The starting design was a nanobody of 123 residues that sat with its CDR2 loop against a helix and its CDR3 loop along a strand of the target, a MobA-like NTP transferase domain-containing protein from an Acidimicrobiia bacterium.

Starting nanobody: QVQLVETGGGLVQAGGSLRLSCAASGSTSSIESYGWFRQAPGKEREFVATILVIIGKPYYADSVKGRFTISRDNGKNMVYLQMHSLKPEDTAIYYCAASNVIYSRGPRGYDYWGQGTQVTVSS

Target: MGGRRRGGPRAHHPRLPFLPPGPARDCSHEAPVTAEAAGVLLAGGPSDALGEPVQLVDVGGRPLLERVVERLAWLDPLVVVLGWRAEEILEATDLSGAVVIINYDWEEGIGSSMRTGLDHLSRERIHRPALVTLANLPAIGEEHVRPLLAAHAGGVTLPVYRYDAGYPLLLDRSQWDRFMSRGLDPLDIALAHPEWVTEVRGDEHAPRRIRVPTDIEEALPRFGAA

The two are predicted to dock like this:
Amino acid sequence: MGGRRRGGPRAHHPRLPFLPPGPARDCSHEAPVTAEAAGVLLAGGPSDALGEPVQLVDVGGRPLLERVVERLAWLDPLVVVLGWRAEEILEATDLSGAVVIINYDWEEGIGSSMRTGLDHLSRERIHRPALVTLANLPAIGEEHVRPLLAAHAGGVTLPVYRYDAGYPLLLDRSQWDRFMSRGLDPLDIALAHPEWVTEVRGDEHAPRRIRVPTDIEEALPRFGAA
Amino acid sequence: QVQLVETGGGLVQAGGSLRLSCAASGSTSSIESYGWFRQAPGKEREFVATILVIIGKPYYADSVKGRFTISRDNGKNMVYLQMHSLKPEDTAIYYCAASNVIYSRGPRGYDYWGQGTQVTVSS
């Protein structure tokens, strides 16, 4: 029970009482909004077998998490959920363009981080589908997401790679409560309910997770020359 | 449930300094970050600086790096913006903001806002 918990409902007054209606800027936001999905990047789990936080693995002089956030920055909003060693990760990173939240209950498992991220989107009244992916799957990018968006039909959309279904998951707004209330691994929840799922089948191997040091080079996406 | 009150605004010559203060009261235990935003006439409200409560780490807009410092007095629920080397383009209403999330550079990430304090930098 030691950690600070993120509080309950937000204040009921307008969030932006002094912002002008119909902003003139082009920085995110304005109507008509063309963003196709929000994002939830689950980055709260331990990486003990790796010997260091996966979020801080060096990629061309920068922490891996920063590179992953940049790769996913087209998602609006992008929510990053930290947990294990969050203070160290916050000290070592600048996650500009993302909303960063700490899940103090990270020890309950990845489902608790999923709940934290989706709850934030719900409280912010985001109605776009949510793309859910993991920090230890750094190769996931727009090329994995676009086919899911194209196939999306109001449920859960996920890729089926050569041998297995996997991340990322694309969740219609109508599905969020089902995932928040269960607290289990989101992929396991989806696979237990095939009637919710649209599969996008490909013949590629699943992207490699970073679990041990030998995974690092093979799991990294092509960050240009880095 | 959180009230923010800014003070310290005023008129200053270019190159001068000002220190803005923000007194936070109410249910502040849930606040994860405090920020300063500003809005010049006819422009959008823009990010200036934020400070994370848990680790005290500040973030700044590029336009103010090296000239402005955000800080916090944990015991007094006070947030400060020390401004040096002020320029006419720094003229704006400055708003204190507070958020239940750890980090956001956009105004959407902030739940509570002060009424603002005017800063005018004469050339």

Residues are numbered sequentially along each chain, not by an antibody scheme. Nothing here was measured: the structures were predicted, and each replacement's effect was inferred from the modelled interface.

The first candidate was Lys57Ser in CDR2, where the lysine hydrogen-bonded to the backbone of target Leu90, Glu91 and Thr93. Predicted affinity was far lower, and the binder could not be placed reliably. Serine was probably too short to reach the end of that helix.

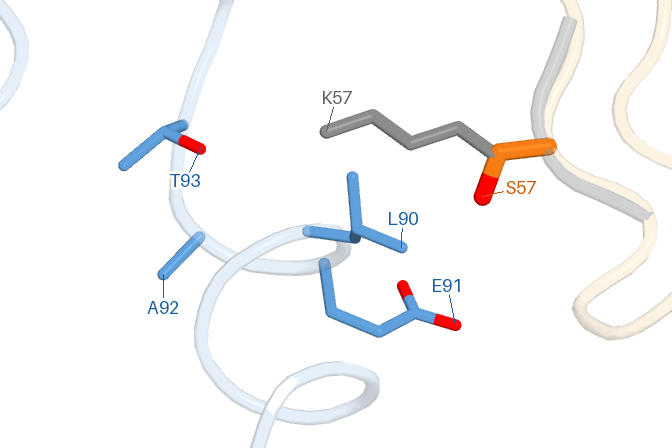
Lys57Ser laid onto the earlier pose, with the old side chain gray, the new one orange, and target Leu90, Glu91, Ala92 and Thr93 blue. Here and below, any dashes link polar atoms that lie close in one sampled model; a bond that most other predictions lack is treated as absent in the text.

In CDR3, Ile102Leu changed a residue that rested on the target's Leu90 and Ile102 and paired its backbone with target Val100. This gave much lower predicted affinity and no dependable pose. Since leucine is equally large and similarly hydrophobic, shape seemed to matter.

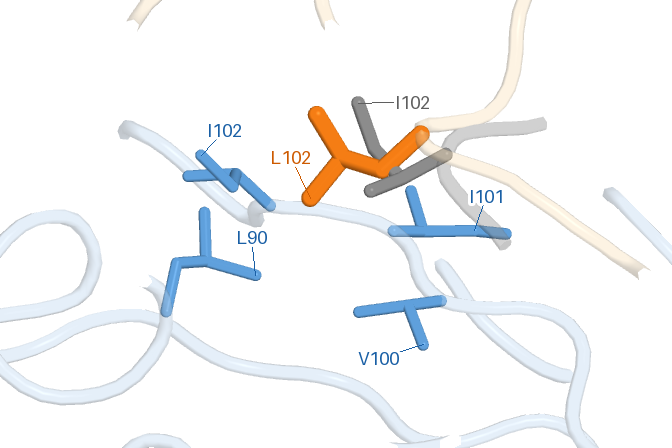
Binder Ile102Leu beside target Leu90, Val100 and Ile102.

Ile102Phe put an aromatic ring against the same patch. Again predicted affinity fell steeply, leaving the placement uncertain. Together, the two replacements suggested a snug site suited to isoleucine, whose beta branching also favors a strand conformation.

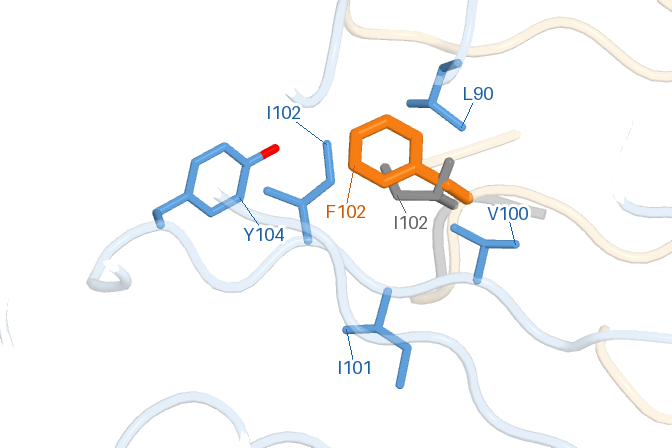
Binder Ile102Phe beside target Leu90, Val100, Ile102 and Tyr104.

Ser29Asp altered a CDR1 serine that made no lasting contact with the target. Predicted affinity was about the same, so the starting design remained the incumbent. Although the pose moved, the aspartate found no steady partner either.

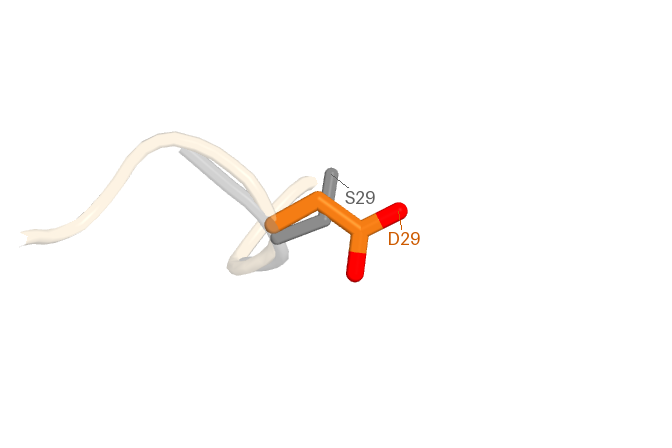
Ser29Asp, with the old binder laid onto the new pose and no target residue near enough to draw.

Next came Val101Leu+Asp111Gln. The valine lay against target Val99 and Ile101, while the aspartate sat near the like-charged target Glu124. Predicted affinity was higher, and this candidate became the incumbent. In a shifted pose, leucine kept both contacts and also reached target His120, while glutamine had no consistent partner. Fuller packing, relief of repulsion or both could have been responsible.

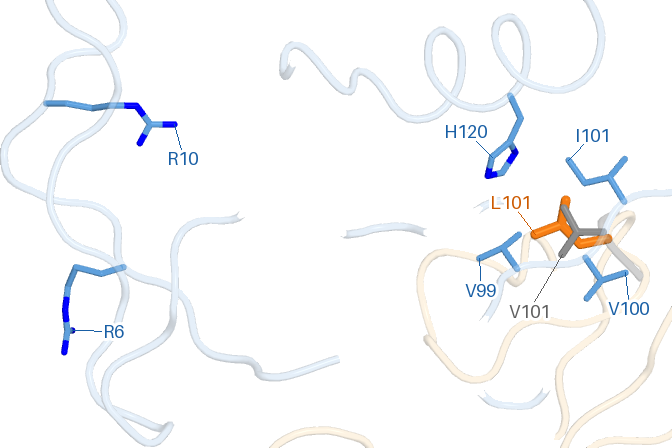
Val101Leu among target residues including Val99, Ile101 and His120.

Tyr103Arg replaced a ring that now touched target Ser96 and Val100, at a position whose backbone also bonded to Val100. It raised predicted affinity and was kept. Arginine preserved the backbone bond, formed a salt bridge with target Asp94 and hydrogen-bonded to Ser96. As the binder resettled, its Leu52 met target Leu90 and its Arg105 paired with target Asp76, so the benefit may have been spread across the interface.

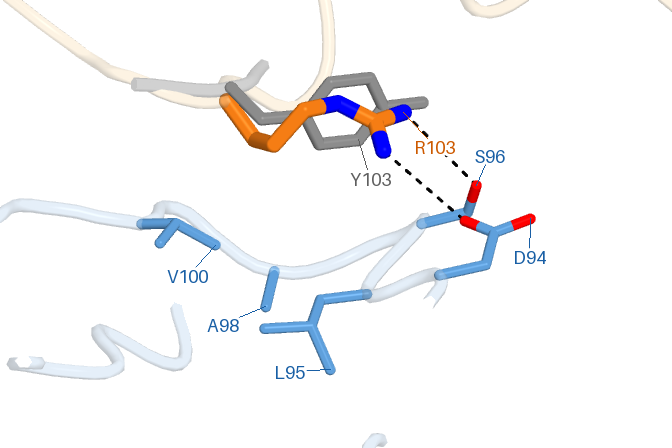
Tyr103Arg near target Asp94, Ser96 and Val100, with the old binder laid onto the new pose.

Back in CDR2, Tyr59Gln removed a ring that leaned on target Asp94. The result was far lower predicted affinity, without a trustworthy pose. Flexible glutamine perhaps could not supply the ring's broad surface or its support for the loop.

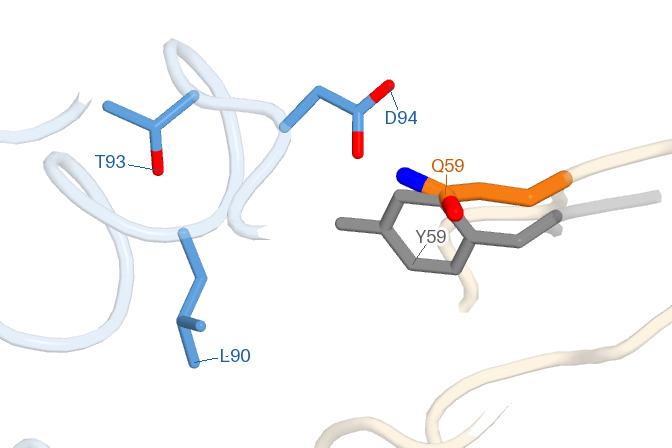
Tyr59Gln beside target Leu90, Thr93 and Asp94.

Ile54Arg+Leu101Phe changed two hydrophobic residues, the first touching target Glu87 and the second target Val99, Ile101 and His120. Predicted affinity dropped sharply, and no convincing complex emerged. Arginine may have spoiled the packing despite the nearby acid, or phenylalanine may have been too bulky; neither was tested alone.

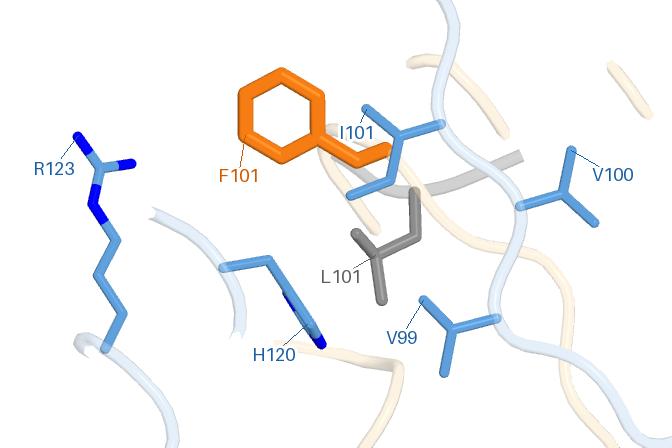
Leu101Phe laid onto the earlier pose, near target Val99, Ile101 and His120.

Lys57Asn revisited the lysine that bonded to the target's backbone at Leu90, Glu91 and Thr93. Relative to the incumbent, predicted affinity was far lower, and the docking was uncertain. Asparagine, like serine, can donate hydrogen bonds, which pointed to lysine's reach and positive charge as the missing features.

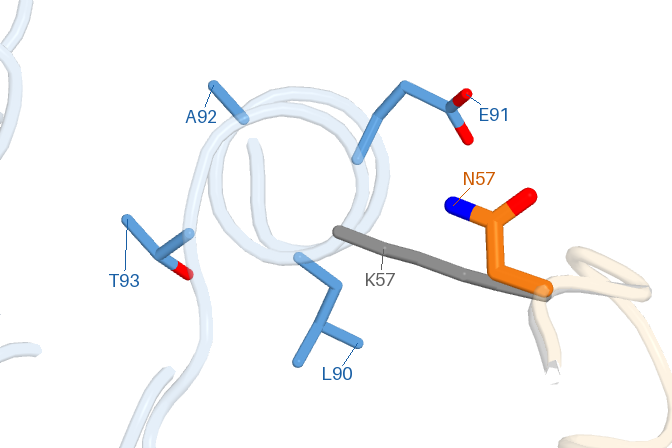
Lys57Asn laid onto the earlier pose, beside target Leu90, Glu91 and Thr93.

Arg105Lys exchanged the residue that formed a salt bridge with target Asp76 and touched target Pro77 and Gly97. Higher predicted affinity made this the new incumbent. Lysine retained the bridge and the Gly97 contact, while binder Tyr59 left target Asp94 and binder Arg103 lost its hydrogen bond to Ser96. These contacts did not explain the gain.

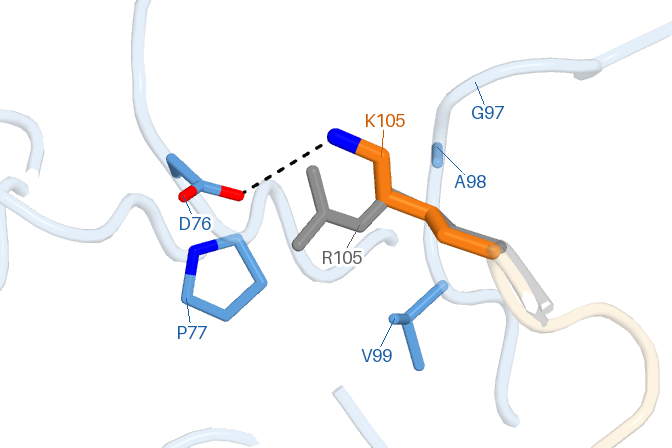
Arg105Lys beside target Asp76, Pro77 and Gly97.

With Arg108Tyr, the replaced CDR3 arginine had no stable partner on the target. Predicted affinity came out much lower. The pose changed, and tyrosine only grazed target Glu124. Lost attraction to that acid or an altered loop shape was possible, but the contacts gave no clear cause.

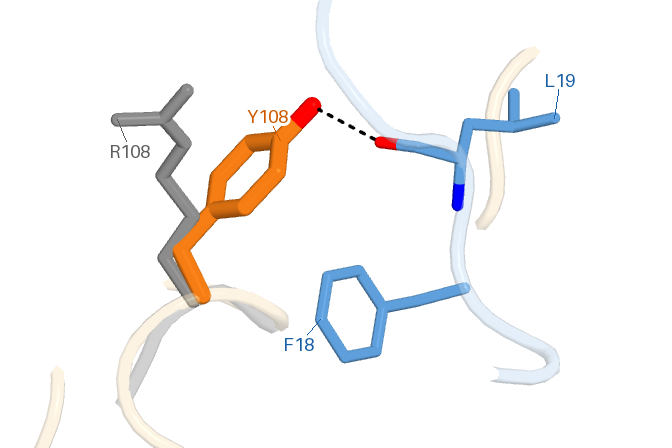
Arg108Tyr with target Phe18 and Leu19, the old binder laid onto the new pose.

Leu101Val+Arg103Lys shortened both the leucine against target Val99, Ile101 and His120 and the arginine bound to target Asp94 and Val100. The pair lowered predicted affinity greatly. Valine kept the same neighbors in a shifted pose, but lysine merely touched Val99, without the salt bridge or backbone bond. Binder Glu32 also lost target Tyr104, although CDR2 gained some contacts. Disturbed strand pairing was a plausible cause, with neither replacement separately to blame.

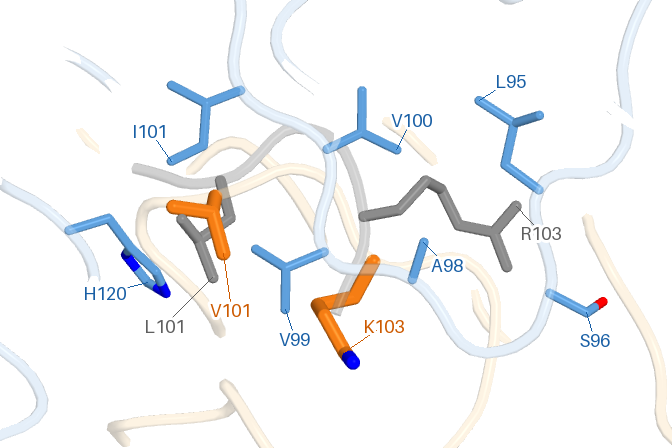
Leu101Val+Arg103Lys near target Ser96, Val99, Val100, Ile101 and His120.

Glu32Gly removed the CDR1 side chain that, in the incumbent, lay against target Tyr104 and hydrogen-bonded to it. A large fall in predicted affinity followed, with no reliable placement. Glycine could offer neither side-chain interaction and may also have loosened the loop.

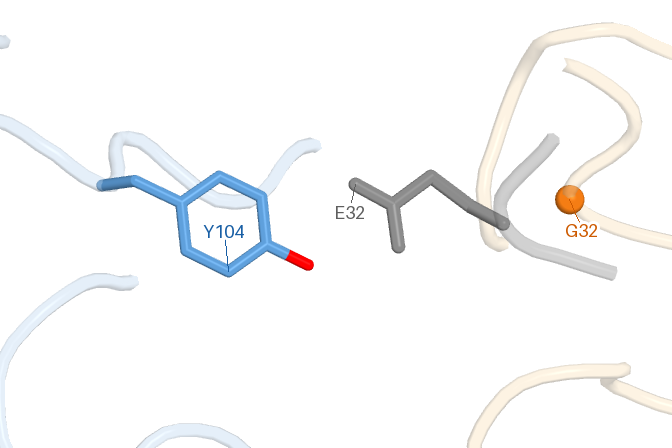
Glu32Gly beside target Tyr104.

Arg103Met put a neutral chain in place of the arginine that bridged to target Asp94 and paired with Val100. Predicted affinity was higher, and the replacement was carried forward. In an adjusted pose, methionine nestled against target Ser96 and Val100 and kept the backbone bond. The salt bridge was apparently dispensable when a flexible side chain packed well.

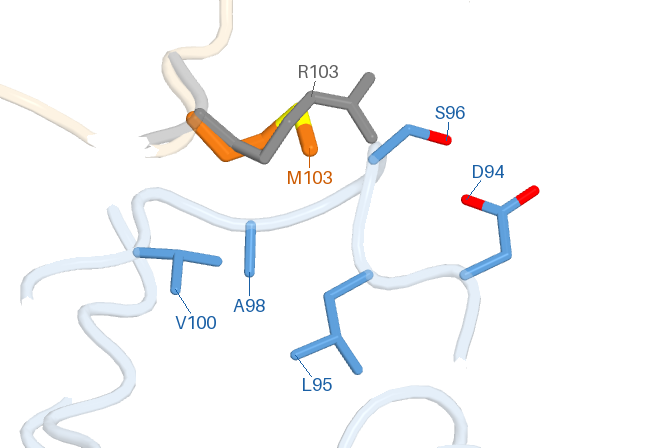
Arg103Met beside target Asp94, Ser96 and Val100.

Met103Ile then placed a branched chain where methionine met target Ser96 and Val100. Predicted affinity was far lower, so methionine stayed. The binder shifted, yet isoleucine kept those contacts and the backbone bond and added target Leu95. The contacts therefore left the loss unexplained, though branching near the backbone may have strained the fit.

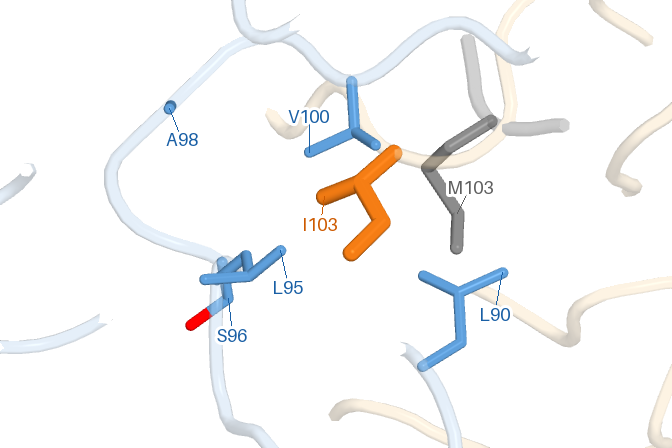
Met103Ile beside target Leu95, Ser96 and Val100.

The best design overall carried Val101Leu+Tyr103Met+Arg105Lys+Asp111Gln. Its interface was confidently modelled, and its predicted affinity was far higher than that of the start.

Final design: QVQLVETGGGLVQAGGSLRLSCAASGSTSSIESYGWFRQAPGKEREFVATILVIIGKPYYADSVKGRFTISRDNGKNMVYLQMHSLKPEDTAIYYCAASNLIMSKGPRGYQYWGQGTQVTVSS

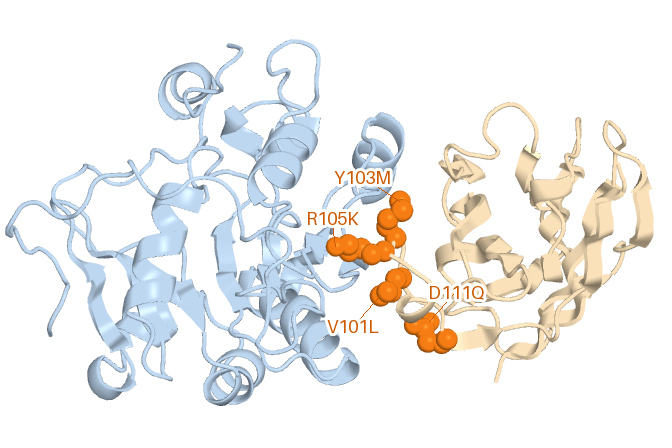
The whole final complex, with the target pale blue, the binder pale orange and the side chains that differ from the start as orange spheres.

Taken together, the predictions favored a binder that paired its CDR3 backbone with target Val100 and surrounded that pairing with well-fitted hydrophobic side chains. This meant leucine at 101 against target Ile101 and His120, isoleucine at 102 against target Leu90 and Ile102, and flexible methionine at 103. In CDR2, Leu52, Ile54 and Ile55 covered the target helix, while the long, positive Lys57 bonded to its end.

Around this core, the favored design had Glu32 facing target Tyr104, Lys105 facing target Asp76, and Arg108, which ended up in a salt bridge with target Glu124. It also kept Tyr59 and a neutral residue at 111, though the latter was introduced only together with Leu101. The predictions argued against shortening Lys57, reshaping Ile102, placing isoleucine at 103, or giving up Glu32, Tyr59 or Arg108 for the alternatives tried.